# An antibody Fv against an archaeal YggU-family protein

Our target is ACR, an archaeal protein of the YggU family: MKVNVRVIPNSKKEDIVIDGEKLKIHLKAKAINNEANKSLIELLSEHYNKRKSEIKIVRGLKSRNKVVKIL

Our starting binder is an antibody Fv: VH: EVQLQQSGTVLARPGASVKMSCKASGYTFTKDNMHWVKQRPGQGLEWIGTINPSRGWTSYNQKFKGKAKLTAVTSASTAYMEVSSLTNEDSAVYYCTRSDKETRIFFVYWGQGTSVTVSS VL: DVLMTQTPLSLPVSLGDQASISCRSSQSFFFEYLKKFLEWYLQKPGQSPKLLIYKASERASGVPDRFSGSGSGTDFTLKISRVEAEDLGVYYCFQTILAFTFGGGTKLEIK

Predicted starting complex, target first:
Amino acid sequence: MKVNVRVIPNSKKEDIVIDGEKLKIHLKAKAINNEANKSLIELLSEHYNKRKSEIKIVRGLKSRNKVVKIL
Amino acid sequence: EVQLQQSGTVLARPGASVKMSCKASGYTFTKDNMHWVKQRPGQGLEWIGTINPSRGWTSYNQKFKGKAKLTAVTSASTAYMEVSSLTNEDSAVYYCTRSDKETRIFFVYWGQGTSVTVSS
Amino acid sequence: DVLMTQTPLSLPVSLGDQASISCRSSQSFFFEYLKKFLEWYLQKPGQSPKLLIYKASERASGVPDRFSGSGSGTDFTLKISRVEAEDLGVYYCFQTILAFTFGGGTKLEIK
Repeated sequence: MKVNVRVIPNSKKEDIVIDGEKLKIHLKAKAINNEANKSLIELLSEHYNKRKSEIKIVRGLKSRNKVVKIL
Repeated sequence: EVQLQQSGTVLARPGASVKMSCKASGYTFTKDNMHWVKQRPGQGLEWIGTINPSRGWTSYNQKFKGKAKLTAVTSASTAYMEVSSLTNEDSAVYYCTRSDKETRIFFVYWGQGTSVTVSS
Repeated sequence: DVLMTQTPLSLPVSLGDQASISCRSSQSFFFEYLKKFLEWYLQKPGQSPKLLIYKASERASGVPDRFSGSGSGTDFTLKISRVEAEDLGVYYCFQTILAFTFGGGTKLEIK
């Protein structure tokens, strides 16, 4: 399953809001980087009740707009 | 034995807020995520959101973002939900329910529900 | 958004009958994966919902083998081979693709 994700960095809280078209994800990370991507994978694994290894960023590694595969 | 004990019935006025609790026992509270589900009288089930008690991460149904606020106090093994700006549409039974990371089932254990009635 | 449509809305039965409840997802483009994300719950009168089936066909612990789940693509079925009085209540399907969505429910009741 592939989902469209919009990342909003530099947030005071970390959360996911499900918009029926995409996921809007607030991260504390100040920039879109490897640590932000790690946090994103962690948050999605908790949300979908999946292992981190079952969550893959397949497009947009350096972009606020990402495509994430959930196995 | 896993148990989720929810707070008692609430009678509330329009415009007020209510904060309800879900006390967990029989497992390590921070191990698994807690979810909240709404059921209006004679209606079906609606997922509100999810909290990770260890890190405080939350996921919300867009319909309830800004309406419901999920928190947890790990020292008390208790999850909380606050529902604000109450209207008649918020009159419902609210369940807490726990996922299970071993089986990857979402709603394995359920609380008994908290009934909220908003009177005009 | 994903819509989960259950039919029938009400299913009157006699004890000992076979019962069949359908759940259809509006999520047509990802049907290969929907099976992994489909669960069935029973809410008996005055009780909290209780898990019956996960991954479309796997019975939860303590669920009798007269309950079976099946289906593929966007169409799923819960069957009860011989209805007992303890099986009465409202059945919900549930899925976690994109939005987390319950079906509208099917009430299993005595004729």

The site centres on a target helix carrying Glu42, Leu43, Glu46, His47 and Tyr48, followed by a loop of Asn49, Lys50 and Arg51. Nearby strands contribute Met1, Asp15, Ile16 and Ile18.

Binder residues are labelled VH or VL and numbered sequentially along each chain, and unlabelled residues are the target's. We compare each candidate with the best design so far, which we call the template. Every structure and outcome here comes from computation, and none from experiment.

## 1. VH N33D

With VH N33D, we expect binding to fall sharply relative to the template. VH Asn33, in CDR-H1, hydrogen-bonds to the backbone of Glu46, while the candidate cannot be placed reliably on the target. Aspartate gives up the amide donor and brings negative charge toward an acidic helix, so either change could be responsible.

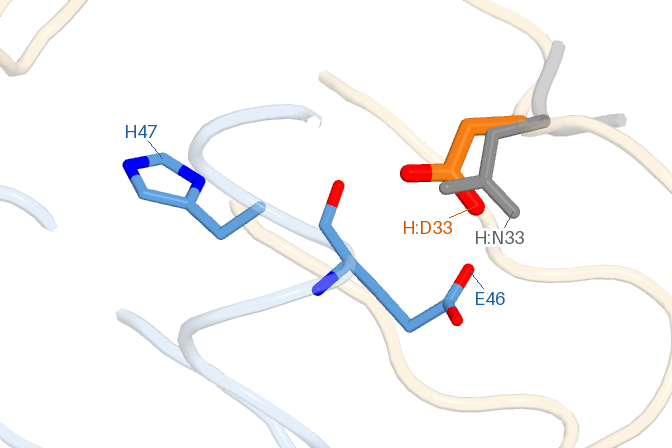
VH N33D, overlaid on the earlier design's pose near Glu46 and His47, with the old side chain gray, the new one orange and target residues blue. These views use one predicted model apiece and draw its polar contacts as dashes; only those that persist from model to model count as bonds in the text.

## 2. VH N33H

The swap VH N33H seems, in the prediction, to hurt binding badly. Again we have no trustworthy pose. Histidine can donate a hydrogen bond, but its ring is bulkier and holds the donor elsewhere. Both results suggest that reaching the Glu46 backbone calls for asparagine's particular geometry.

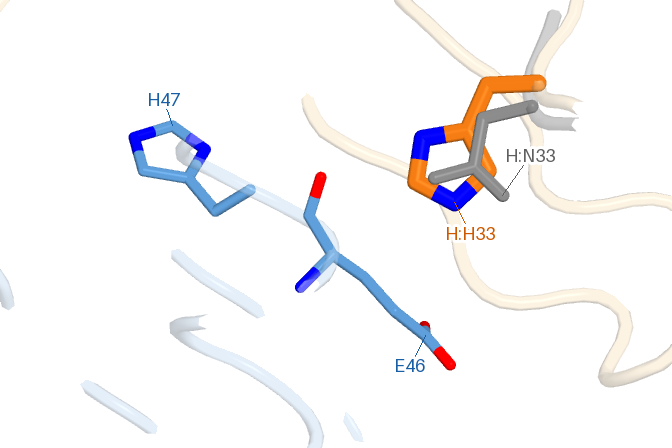
VH N33H beside target Glu46 and His47.

## 3. VH R104D

For mutant VH R104D, predicted binding is diminished. VH Arg104, in CDR-H3, lies along Asn49, Lys50 and Arg51, close to the positive charge of Arg51. Aspartate loses that packing and sits near the negative Glu54. VL Phe30 gains contact with Met1, but we have probably just traded one repulsion for another.

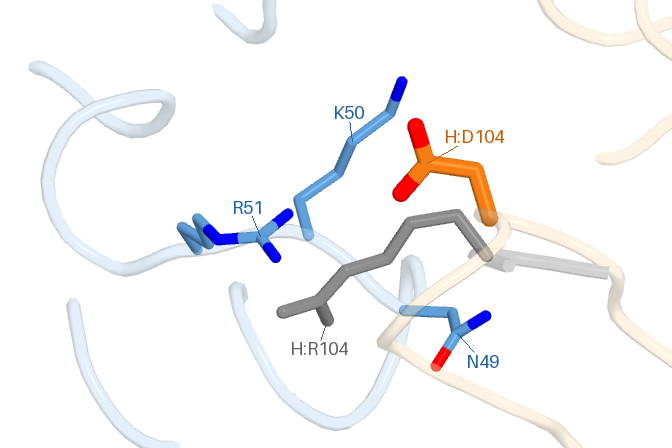
VH R104D with target Asn49, Lys50 and Arg51.

## 4. VH T58N and VL F100I

Once we combine VH T58N with VL F100I, expected binding drops steeply. In the template, VH Thr58 in CDR-H2 makes a backbone-to-backbone hydrogen bond with Ile16, and VL Phe100 in CDR-L3 rests against His47. The candidate finds no dependable binding position, and we cannot tell which swap is responsible.

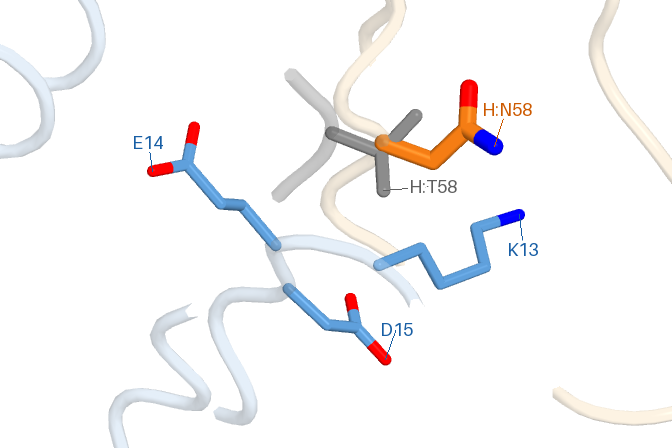
VH T58N with target Lys13, Glu14 and Asp15.

## 5. VH W57M

VH W57M appears to hurt modelled binding. The broad ring of VH Trp57, in CDR-H2, covers Glu14, Leu43 and Glu46, whereas methionine keeps only Leu43. A slim, flexible side chain is apparently a poor substitute on this wide patch.

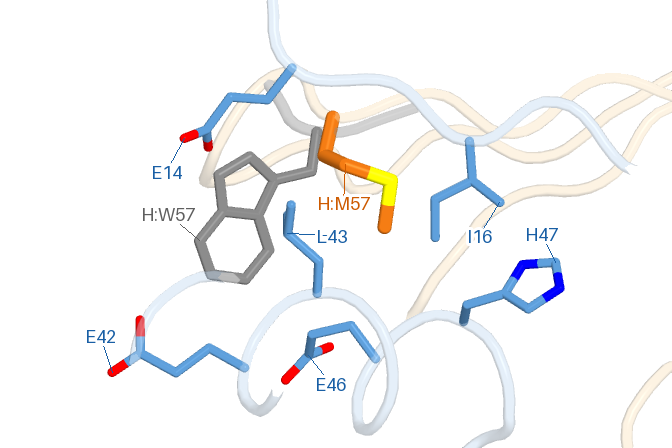
VH W57M among target Glu14, Ile16, Glu42, Leu43, Glu46 and His47.

## 6. VH R55N

Mutant VH R55N has greatly diminished predicted binding. VH Arg55, also in CDR-H2, forms a salt bridge with Glu42. Asparagine is short and neutral, and the modelled complex becomes uncertain. This template seems to depend on that charge pairing.

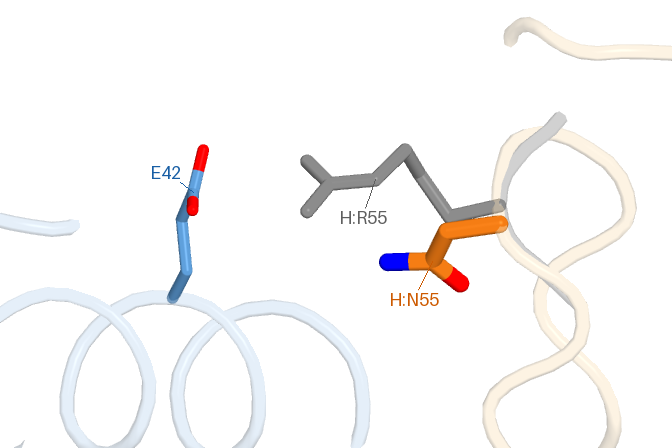
VH R55N, overlaid on the earlier design's pose near target Glu42.

## 7. VL I97T

With VL I97T, we expect binding to increase. VL Ile97, in CDR-L3, touches Met1. Threonine keeps that contact and adds a hydrogen bond from its backbone to Tyr48, while VL Phe30 also meets Met1. The smaller, still branched side chain may let the loop settle more favorably. This candidate becomes the template.

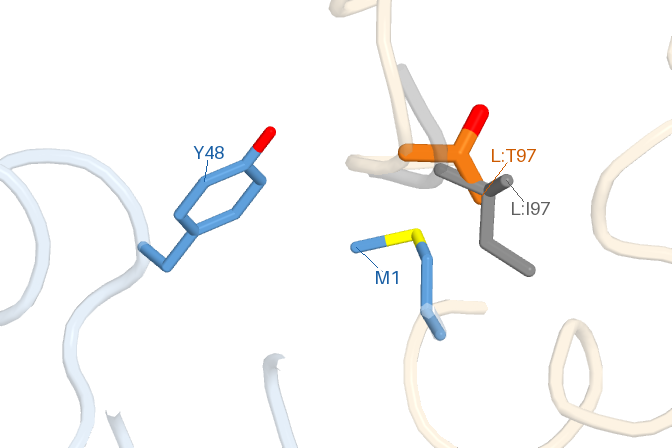
VL I97T with target Met1 and Tyr48.

## 8. VL T97W

The swap VL T97W is predicted to hurt binding severely. Tryptophan still touches Met1, but the backbone bond to Tyr48 disappears, as does the contact between VL Phe30 and Met1. The large ring probably crowds this corner.

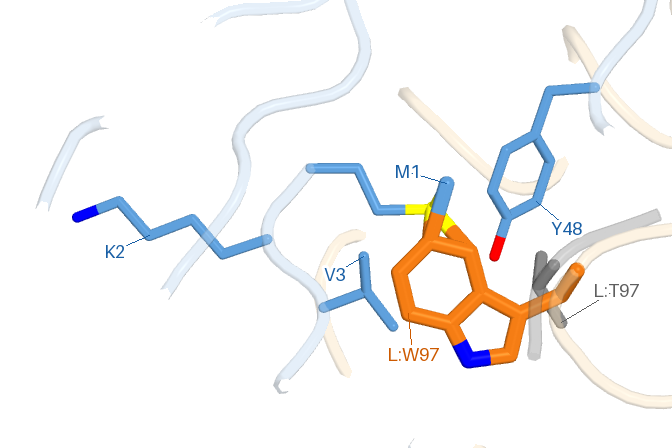
VL T97W with target Met1, Lys2, Val3 and Tyr48.

## 9. VL Y33F

For mutant VL Y33F, computed binding is diminished. This CDR-L1 swap removes only a hydroxyl, and both rings lie against Met1. The contacts leave the loss unexplained.

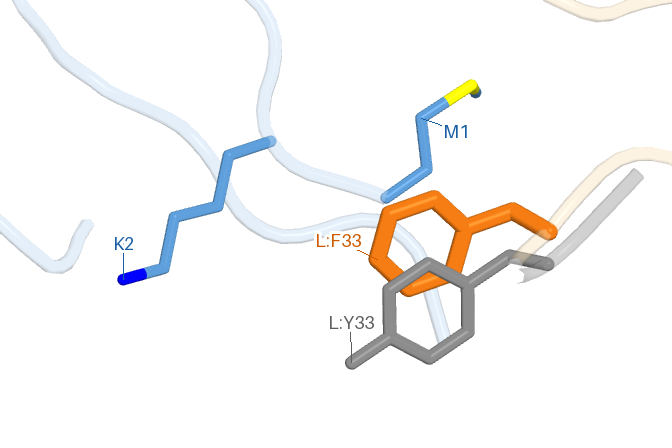
VL Y33F beside target Met1 and Lys2.

## 10. VL T97A

When we make VL T97A, expected binding decreases. Alanine retains Met1 but loses the backbone bond to Tyr48. Next door, VL Leu98 leaves Leu23 and VL Ala99 meets Ile18, hinting that the loop shifts. Smallness alone is evidently not enough: of the side chains tried here, only threonine supports the Tyr48 bond.

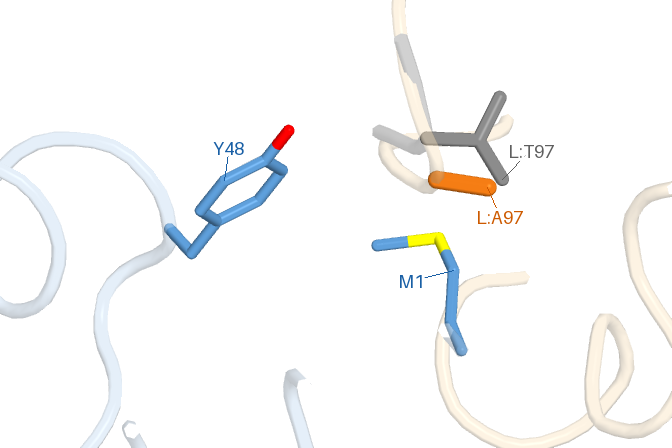
VL T97A with target Met1 and Tyr48.

## 11. VH R104Q

VH R104Q seems to help predicted binding. In this template, VH Arg104 runs along Asn49 to Arg51 and hydrogen-bonds with Asn49 and the Lys50 backbone, but remains near the like charge of Arg51. Glutamine keeps the packing against Lys50 and hydrogen-bonds to Glu54. Elsewhere, VH Arg55 gains a salt bridge to Glu46 and VH Ser59 meets Ile16, while VH Asn52 loses its bond to Glu46.

Recall that aspartate fared worse here. With Arg51 and Glu54 both nearby, a neutral amide plausibly suits the spot better than either charge. We carry this swap into the template.

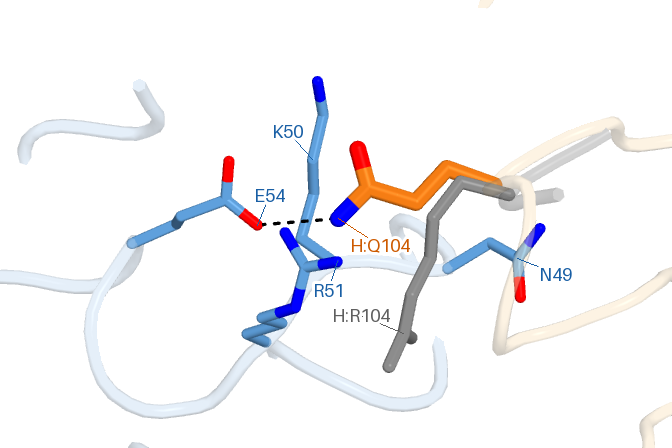
VH R104Q with target Asn49, Lys50, Arg51 and Glu54.

## 12. VL F100R

Mutant VL F100R shows diminished binding in the model. Arginine replaces the ring's packing against His47 with hydrogen bonds to that residue's side chain and backbone. Other contacts appear, including a salt bridge from VH Lys101 to Glu46. However, VH Arg55 loses Glu46, VH Gln104 slips off Lys50, and VL Phe37 leaves Ile70. The new polar bonds apparently do not repay the lost ring and the rearrangement.

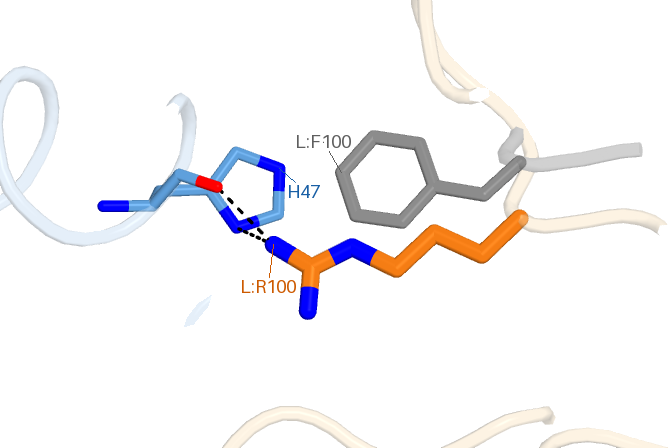
VL F100R beside target His47.

## 13. VL K36W

With VL K36W, we expect binding to decrease. VL Lys36, in CDR-L1, only grazes Lys50 and Leu71, and tryptophan merely brushes Lys50. Meanwhile, VH Ser59 trades packing against Ile16 for a bond to its backbone. The bulk buys no real contact, though the reason for the loss is unclear.

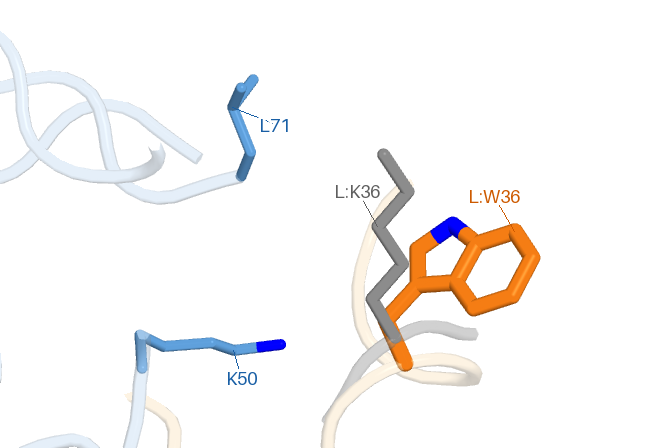
VL K36W near target Lys50 and Leu71.

## 14. VH R55N on the current template

On this template, VH R55N seems to matter little for predicted binding. VH Arg55 now forms salt bridges with Glu14, Glu42 and Glu46, while asparagine makes no lasting contact. But the neighbors adjust: VH Asn33 moves from the Glu46 backbone to its side chain, VH Asn52 also bonds to Glu46, and VH Ser59 bonds to His47. VH Trp47 loses Ile18, and VH Trp57 loses Glu14.

Why was the same swap so costly earlier? Perhaps the swaps adopted since then steady the complex enough for other bonds to compensate. With no gain on offer, we keep the arginine.

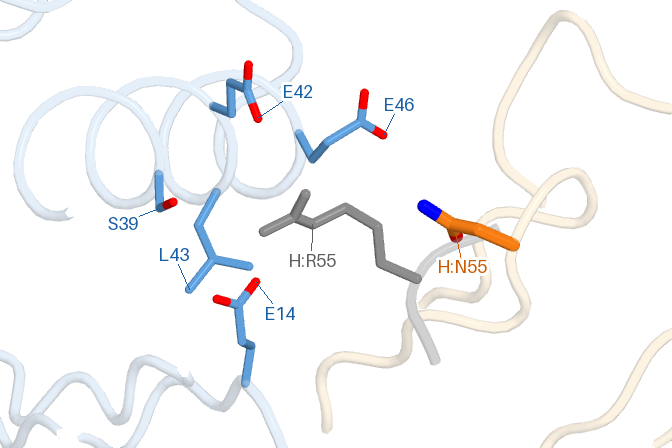
VH R55N with target Glu14, Ser39, Glu42, Leu43 and Glu46.

## 15. VH K101R and VL Y33N

For the double mutant VH K101R with VL Y33N, predicted binding is enhanced. VH Lys101, in CDR-H3, hardly reaches Asn49, whereas arginine lies against it and hydrogen-bonds to the Lys50 backbone. At VL 33, neither tyrosine nor asparagine holds a persistent contact in this comparison, although nearby VL Lys36 gains a backbone bond to Lys50. Arginine's reach is a tempting explanation, but neither swap is tested alone. Both enter the template.

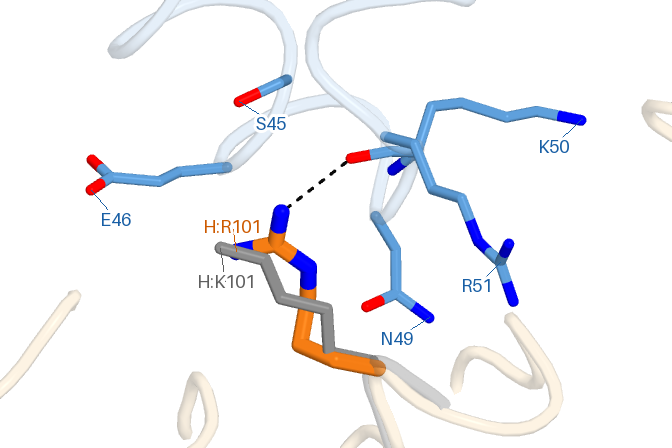
VH K101R with target Ser45, Glu46, Asn49, Lys50 and Arg51.

## The resulting design

Our best design carries VH K101R, VH R104Q, VL Y33N and VL I97T: VH: EVQLQQSGTVLARPGASVKMSCKASGYTFTKDNMHWVKQRPGQGLEWIGTINPSRGWTSYNQKFKGKAKLTAVTSASTAYMEVSSLTNEDSAVYYCTRSDRETQIFFVYWGQGTSVTVSS VL: DVLMTQTPLSLPVSLGDQASISCRSSQSFFFENLKKFLEWYLQKPGQSPKLLIYKASERASGVPDRFSGSGSGTDFTLKISRVEAEDLGVYYCFQTTLAFTFGGGTKLEIK

Its predicted binding is far better than the starting Fv's, and its interface is modelled with confidence.

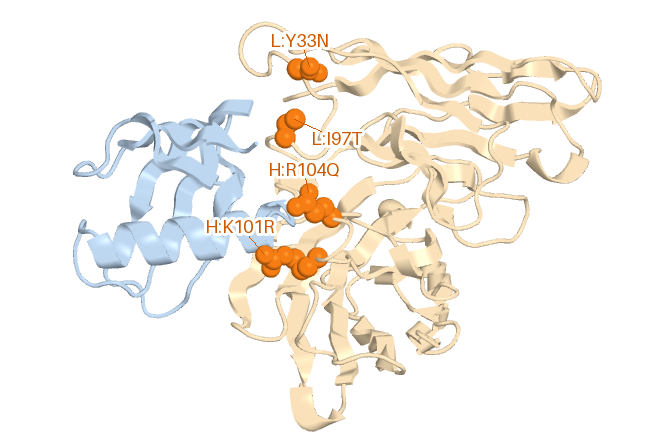
The whole final complex, with the target pale blue, the binder pale orange and side chains that differ from the start as orange spheres.

## What this target wants

Along the acidic helix, the predictions favor a small neutral amide at VH 33 and a broad aromatic ring at VH 57. Arginine at VH 55 complements the glutamates, though its importance depends on the rest of the design. Beside it, VH Thr58 pairs with the Ile16 backbone, and the framework adds VH Lys65 against Asp15 and VH Trp47 against Ile18.

At the Asn49 loop, CDR-H3 supplies backbone hydrogen bonds and the ring of VH Phe106. Here the predictions favor neutral glutamine at VH 104, along with arginine at VH 101, supported only in combination with VL Asn33. Around Met1, His47 and Tyr48, they favor threonine at VL 97 and phenylalanine at VL 100.

They argue against aspartate or histidine at VH 33, methionine at VH 57, and either charge at VH 104. They also disfavor tryptophan at VL 36 or VL 97, alanine at VL 97, phenylalanine at VL 33, and trading the VL 100 ring for arginine's hydrogen bonds.